The target is the activator of photopigment and puc expression from Hyphomicrobiales, possibly a single domain of it, and the binder is a 114-residue nanobody.

Target sequence: MYRLFYMSTARRDLEKAEVNRMLAAAALKNSLMGITGAIGYDGERFAQILEGDKNDVTGLMETIRADNRHSGIVIIAEKTVERRIYEGWGMKHMDSLIFDDFESAMADA

Starting nanobody: QVQLVESGGGLVQAEGSLRLSCLVSGDVFRLNLVGWYRQAPGKQREFVARIIGSSGIKYADSVRGRFTISKDNSKKTLYLQMGSLQPEDTAVYYCRLLGFDDYWGQGTQVTVSS

The two are predicted to dock like this:
Amino acid sequence: MYRLFYMSTARRDLEKAEVNRMLAAAALKNSLMGITGAIGYDGERFAQILEGDKNDVTGLMETIRADNRHSGIVIIAEKTVERRIYEGWGMKHMDSLIFDDFESAMADA
Amino acid sequence: QVQLVESGGGLVQAEGSLRLSCLVSGDVFRLNLVGWYRQAPGKQREFVARIIGSSGIKYADSVRGRFTISKDNSKKTLYLQMGSLQPEDTAVYYCRLLGFDDYWGQGTQVTVSS
């Protein structure tokens, strides 16, 4: 099991409806790939944790890097883990971008 | 607008091979989960194989080792190389692209005779 945490800068002109569509599509894709995780968006930045098979997470990150709805992607941490934190979540939405919550998630197992 | 067009189906003898292609219109092919599903007569549509990015490849257990999924981003084309075909592989094969919306092709018939 692989866990990856990244942050990025959102495109300034993203409408709330477009973000909601992105998150719904991501949740479905993640479910079909067996990927779980969480995302935070504060209007300026995305922060996301992804959990799953390393090849699948790596492949998904390729598509995330190519997505023009954000830029300045930085991998904060990545590790091999024994179990998921976000079991049952294709994408858990965080109400605010609280870095300590994501750092705590990366420290688990 | 995204459209998916499958080709390469047909009639083939058992143990034979076929290569399916799916041409994807639009500029979203590289960014999305793409894959193959199939539906045999009287059965539900089932997963065959999918790819995300260059490394996220998965196969159904029933086709592992016999089928190979690949894609060519420059040609916006998804492939399924099918080898060691058996009568149980007979189905309509569908291309799927999951982006903002969920897109399916119209399907291509594969018939494997014994």

Numbering runs sequentially along each chain, not by an antibody scheme. Every structure and binding effect here is computed, not measured.

The nanobody sits on a mostly helical face of the target. From CDR1, its L31 rests on target A66, and its L33 on target K29, L32 and M33. In CDR2, its R50 lies against target M33 and forms a salt bridge with target D56, while its I52 covers target M33, G59, L60 and T63. Binder S54 hydrogen-bonds to target E62, and binder S55 to the backbone of target N55 and G59. From CDR3, its L98 meets target L28 and K29, and its F100 reaches target R21, M22 and R69.

Each variant adds one mutation to the parent, the best design so far, and replaces that parent only if it comes out ahead.

## Lysine at 30

We begin with R to K at position 30, in CDR1, where the arginine only grazes target T63. Per the model, the mutation probably impairs recognition of the target. The variant has no reliable pose. Lysine keeps the charge, and so faint an original contact does not explain the loss.

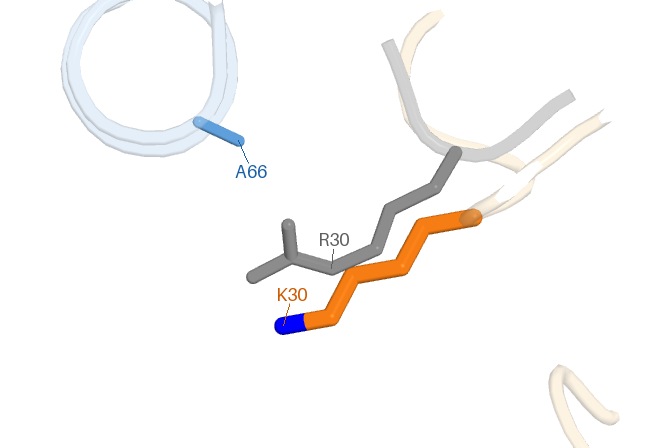
R to K at position 30 near target A66, with the old side chain gray, the new one orange and target residues blue. Each close-up shows one of several predicted models, with close polar atoms joined by dashes; the description keeps to bonds found in a majority of the models.

## Leucine at 52

Next is I to L at position 52, the CDR2 residue covering target M33, G59, L60 and T63. With this mutation, predicted binding comes out far weaker than for the parent, and the nanobody cannot be placed with confidence. The two side chains are isomers, so shape is the likely issue: isoleucine branches close to the backbone and may fit this patch in a way leucine cannot.

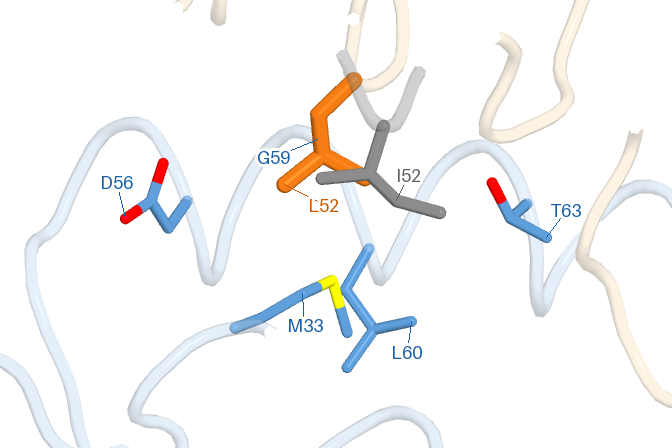
I to L at position 52, with target M33, D56, G59, L60 and T63.

## Aspartate at 98

In CDR3, L to D at position 98 replaces a leucine lying against target L28 and K29. The mutation is expected to weaken binding severely, and no dependable pose emerges. The nearby lysine might seem a partner for an acid, but leucine probably uses its hydrocarbon stem, where a short, charged side chain would be costly to bury.

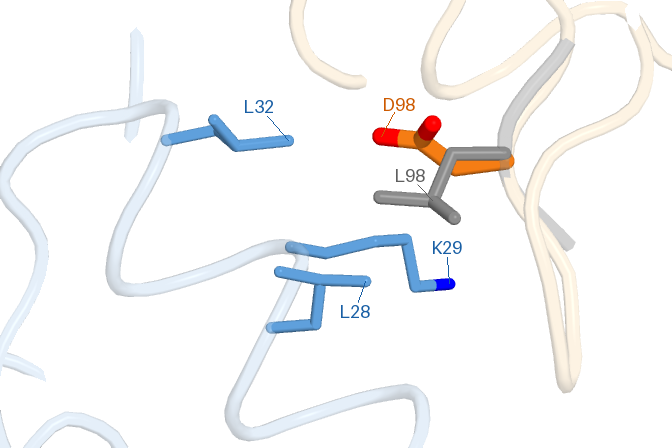
L to D at position 98, laid onto the parent's pose, with target L28, K29 and L32.

## Histidine at 33

L to H at position 33 changes the CDR1 leucine that sits on target K29, L32 and M33. When it is applied, modelled contact with the target weakens sharply. The variant finds no convincing placement. A flat, polar ring is presumably a poor match for this largely greasy surface.

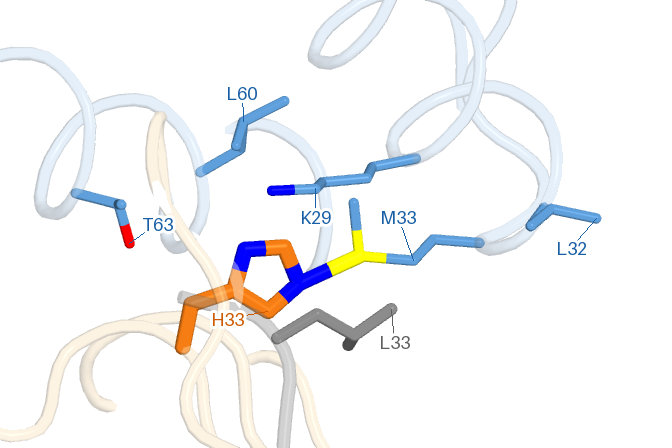
L to H at position 33, with target K29, L32, M33, L60 and T63.

## Proline at 33

L to P at position 33 replaces the same leucine, against target K29, L32 and M33. According to the prediction, this makes the binder much worse at holding the target, again without a trustworthy pose. Proline is nonpolar, but it has little reach, lacks an amide hydrogen and constrains the backbone, so it may distort the end of CDR1.

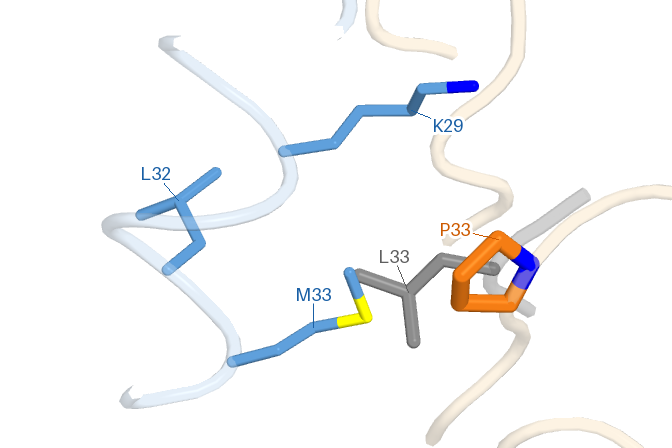
L to P at position 33, with target K29, L32 and M33.

## Tyrosine at 100

F to Y at position 100 adds a hydroxyl to the CDR3 ring that meets target R21, M22 and R69. Set against the parent, the variant is far inferior in predicted binding. Its pose is uncertain. The longer ring system may not fit where phenylalanine lies, though that does not show that the site needs a hydrophobic residue.

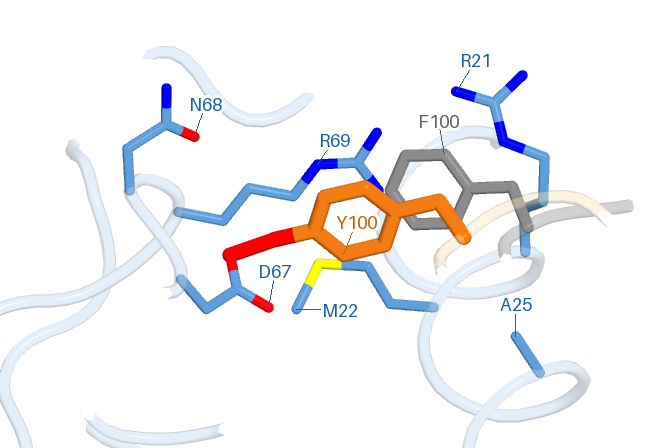
F to Y at position 100, with target R21, M22, A25 and R69 among the residues drawn.

## Glycine at 101

D to G at position 101 removes a CDR3 aspartate that just brushes target R21. Per the model, this probably impairs recognition severely, and no clear pose remains. The contact alone cannot account for that. Glycine may loosen the loop, or the acid may matter near the target's arginines.

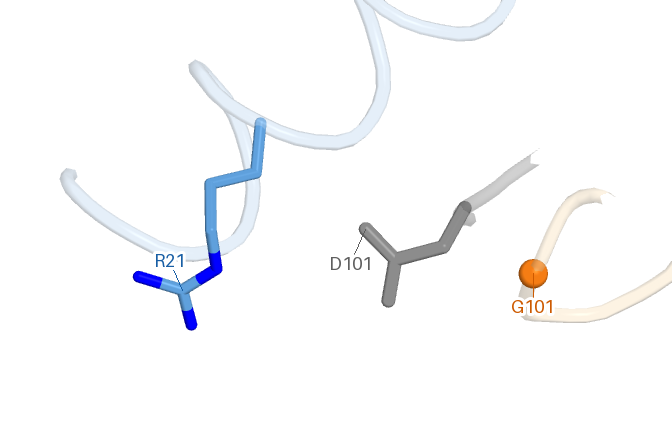
D to G at position 101, beside target R21.

## Aspartate at 54

S to D at position 54 alters the CDR2 serine that hydrogen-bonds to target E62 through both backbone and side chain. With this mutation, computed binding is far weaker than the parent's, and the complex has no well-defined arrangement. Aspartate most likely swaps a hydrogen-bond donor for a negative charge that repels the glutamate.

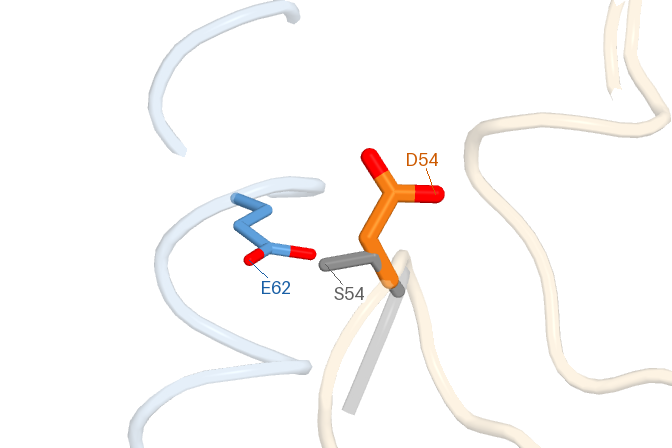
S to D at position 54, beside target E62.

## Isoleucine at 33

L to I at position 33 returns to the leucine on target K29, L32 and M33. The mutation is expected to improve binding, and this variant becomes the parent.

The isoleucine itself rests only on target M33, but the interface shifts around it. Binder N32 now meets target T63, binder I52 moves off target T63 and onto target D56, and the backbone of binder G99 hydrogen-bonds to target K29. Binder L31 leaves target A66, and binder R50 no longer packs against target M33. I suspect isoleucine keeps the aliphatic character histidine lacks, avoids proline's backbone constraint, and lets the loops settle more favorably.

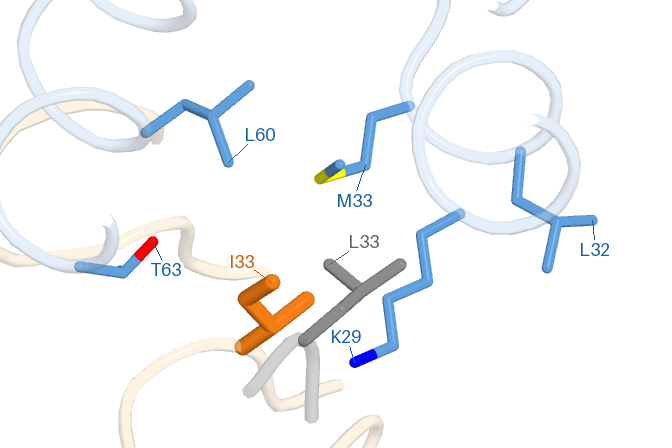
L to I at position 33, with target K29, L32, M33, L60 and T63.

## Threonine at 55

S to T at position 55 adds a methyl group to the CDR2 serine that hydrogen-bonds to the backbone of target N55 and G59. When it is applied, contact with the target is predicted to strengthen, so the mutation is carried forward.

Threonine keeps those bonds and also presses against target N55. Next door, binder G56 gains a backbone-to-backbone hydrogen bond with that same asparagine, while binder F100 loses its packing on target R69. The methyl probably fills a little space and steadies the turn without sacrificing the hydroxyl.

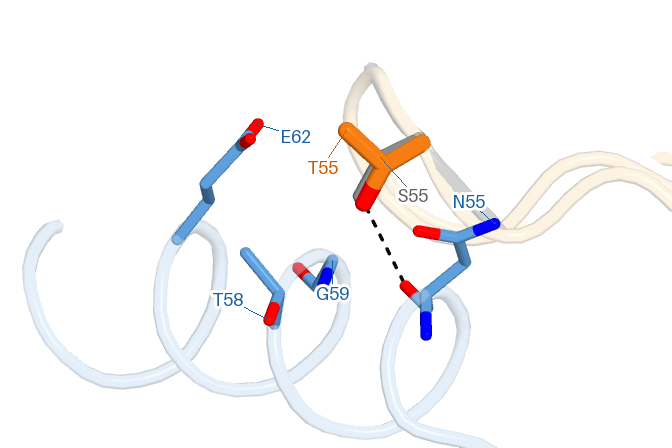
S to T at position 55, with target N55, T58, G59 and E62.

## Glycine at 54

S to G at position 54 strips the side chain from the serine bonded to target E62. According to the prediction, the binder becomes worse at holding the target. The backbone hydrogen bond survives, but the side-chain bond is gone. Together with the aspartate result, this suggests that the glutamate favors a neutral donor here.

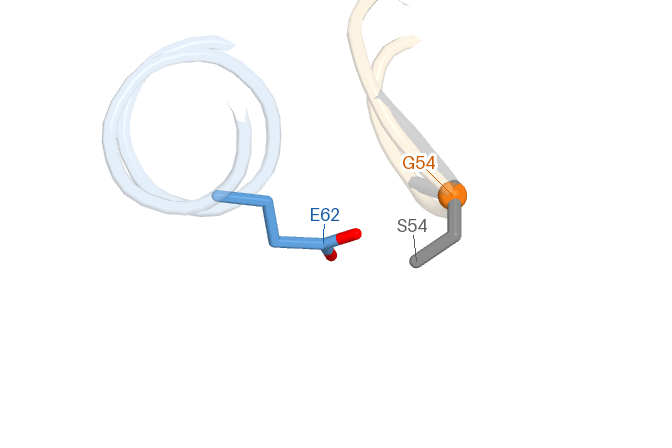
S to G at position 54, beside target E62.

## Leucine at 96

R to L at position 96 changes a residue at the base of CDR3 that lightly touches target L32. Compared with the parent, the variant's modelled binding is inferior. The new leucine makes no lasting contact with the target. The arginine may help support the loop, but the contacts do not settle the cause.

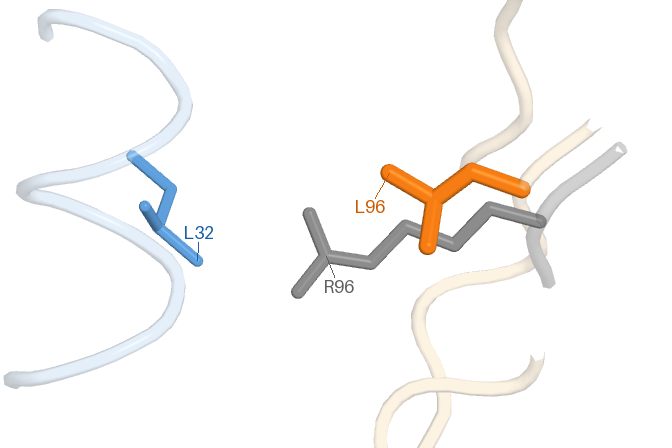
R to L at position 96, near target L32.

## Lysine at 50

R to K at position 50 replaces the CDR2 arginine that, in the current parent, forms a salt bridge with target D56 and a hydrogen bond to the backbone of target M33. Per the model, recognition probably suffers badly, and no credible pose is found. Charge alone seems insufficient. Arginine's longer reach and broad guanidinium group probably let it serve both partners at once.

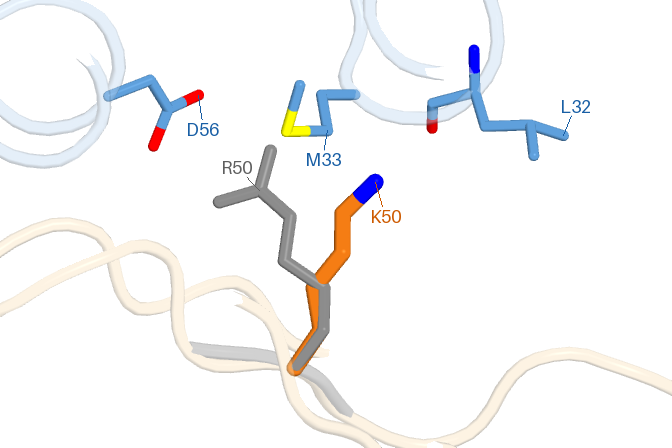
R to K at position 50, laid onto the parent's pose, with target L32, M33 and D56.

## Aspartate at 99

G to D at position 99 adds a side chain to the CDR3 glycine whose backbone hydrogen-bonds to target K29. With this mutation, predicted binding is about equal to that of the parent, which stays in place. The backbone bond persists, and the acid forms no salt bridge with the lysine. The position appears to contribute through its main chain.

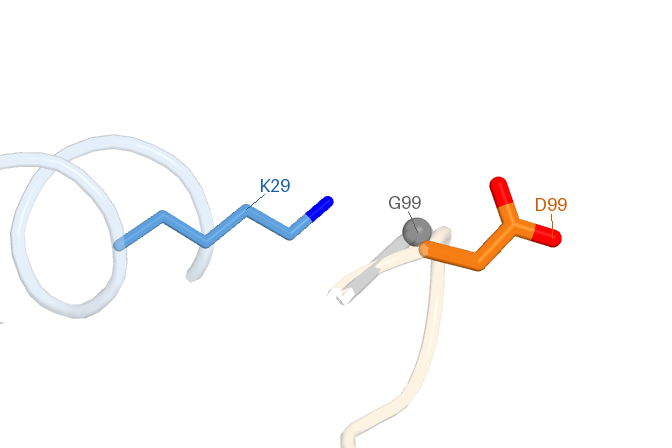
G to D at position 99, beside target K29.

## Aspartate at 100

F to D at position 100 replaces a ring that by now only skims target K29 and R69. The mutation is expected to improve binding, and the variant becomes the parent. Aspartate forms a salt bridge with target R69. It probably turns an underused hydrophobic group into a charge partner for this loop residue, something the uncharged tyrosine tried in the starting design could not offer.

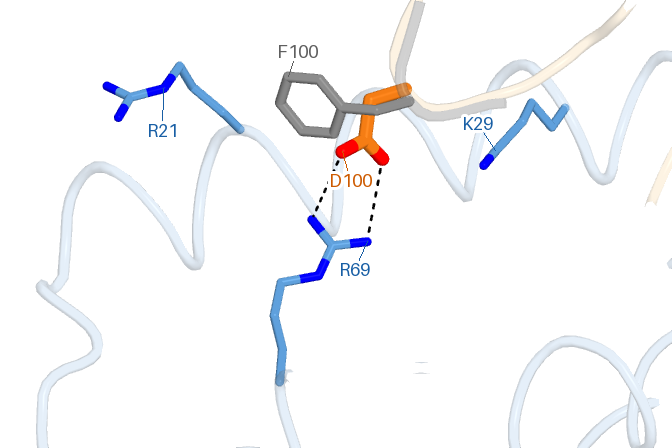
F to D at position 100, with target R21, K29 and R69.

## Asparagine at 30

R to N at position 30 revisits the CDR1 arginine, now in glancing contact with target A66. When it is applied, modelled binding is essentially unchanged, and the parent is kept. Asparagine has no persistent contact with the target, so the arginine seems dispensable here. The earlier loss with lysine, in a different parent, remains unexplained.

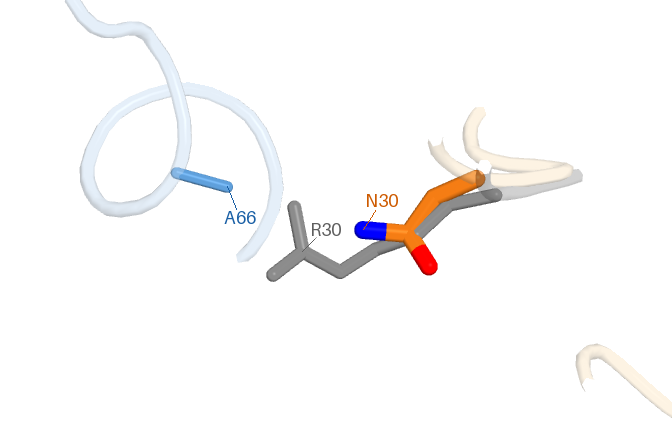
R to N at position 30, near target A66.

## Leucine at 53

G to L at position 53 puts a bulky side chain on a CDR2 glycine that lies lightly against target G59, E62 and T63. According to the prediction, the binder becomes far worse at holding the target, with no reliable placement. The backbone runs close to the target helix here, so there is probably no room for leucine.

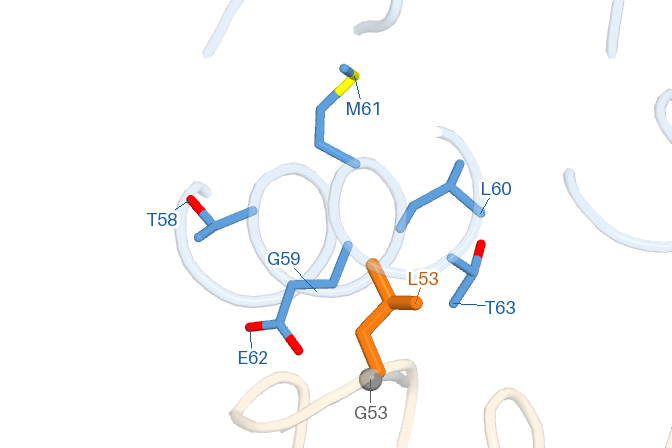
G to L at position 53, laid onto the parent's pose, with target T58 through T63.

## Arginine at 56

G to R at position 56 changes the CDR2 glycine that shares a backbone hydrogen bond with target N55. Against the parent, the variant's computed binding is far inferior, and its pose is unresolved. Despite acidic target residues nearby, arginine may crowd the site or disfavor a turn geometry that glycine adopts easily.

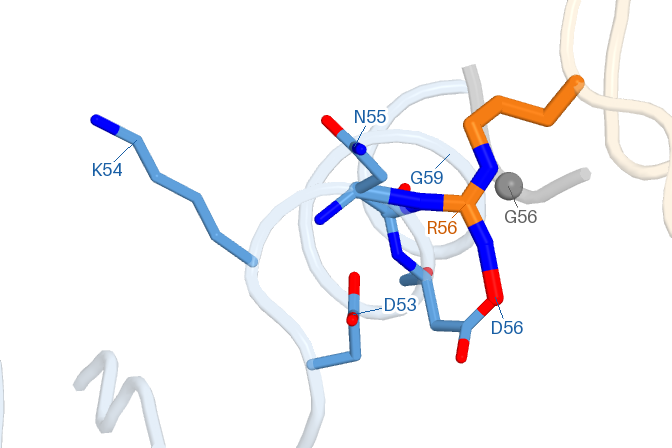
G to R at position 56, with target D53, K54, N55, D56 and G59.

## Tyrosine at 50

R to Y at position 50 again replaces the arginine linking target D56 and the backbone of target M33. Per the model, this probably impairs recognition severely. Tyrosine does hydrogen-bond to both partners, and it also lies against the methionine, but the salt bridge is lost. Since lysine fares badly too, the site probably needs arginine's charge and geometry together.

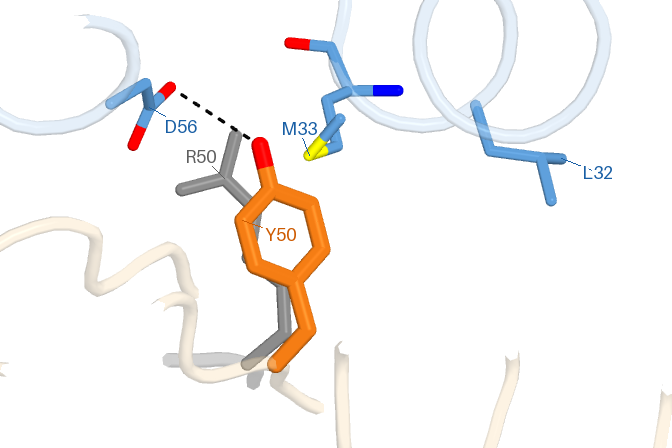
R to Y at position 50, with target L32, M33 and D56.

## The final design and what the target wants

The best design carries L to I at position 33, S to T at position 55 and F to D at position 100. Its predicted binding is far better than that of the start, and its interface is modelled with confidence.

Final sequence: QVQLVESGGGLVQAEGSLRLSCLVSGDVFRLNIVGWYRQAPGKQREFVARIIGSTGIKYADSVRGRFTISKDNSKKTLYLQMGSLQPEDTAVYYCRLLGDDDYWGQGTQVTVSS

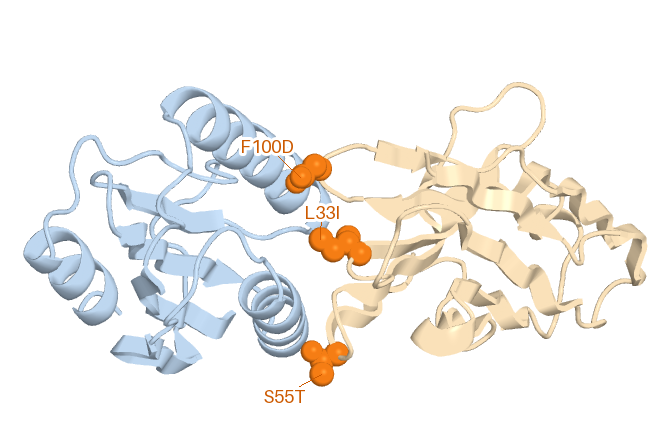
The whole final complex, with the target pale blue, the binder pale orange and the side chains that differ from the start as orange spheres.

The predictions favor precisely shaped aliphatic side chains on the target's hydrophobic surface: isoleucine at binder positions 33 and 52 around target M33, and leucine at binder position 98 against target K29 and L32. Binder N32 adds packing on target T63.

Around that core, they favor matched polar partners. The binder's R50 pairs with target D56, and its D100 with target R69. Its S54 offers a hydroxyl to target E62, and its T55 bonds to the backbone of target N55 and G59. Glycine is preferred at binder positions 53 and 56, close to the target helix. Binder position 99 reaches target K29 through its backbone and tolerates aspartate, while position 30 tolerates asparagine.

On the binder, the predictions argue against bulk in the CDR2 turn, an acid at 54 or 98, histidine or proline at 33, and glycine at 54. They also favor keeping its R96 and D101, although both touch the target only lightly. Even conservative swaps deserve caution, since leucine at 52, lysine at 50 and tyrosine for phenylalanine at 100 all bring large predicted losses.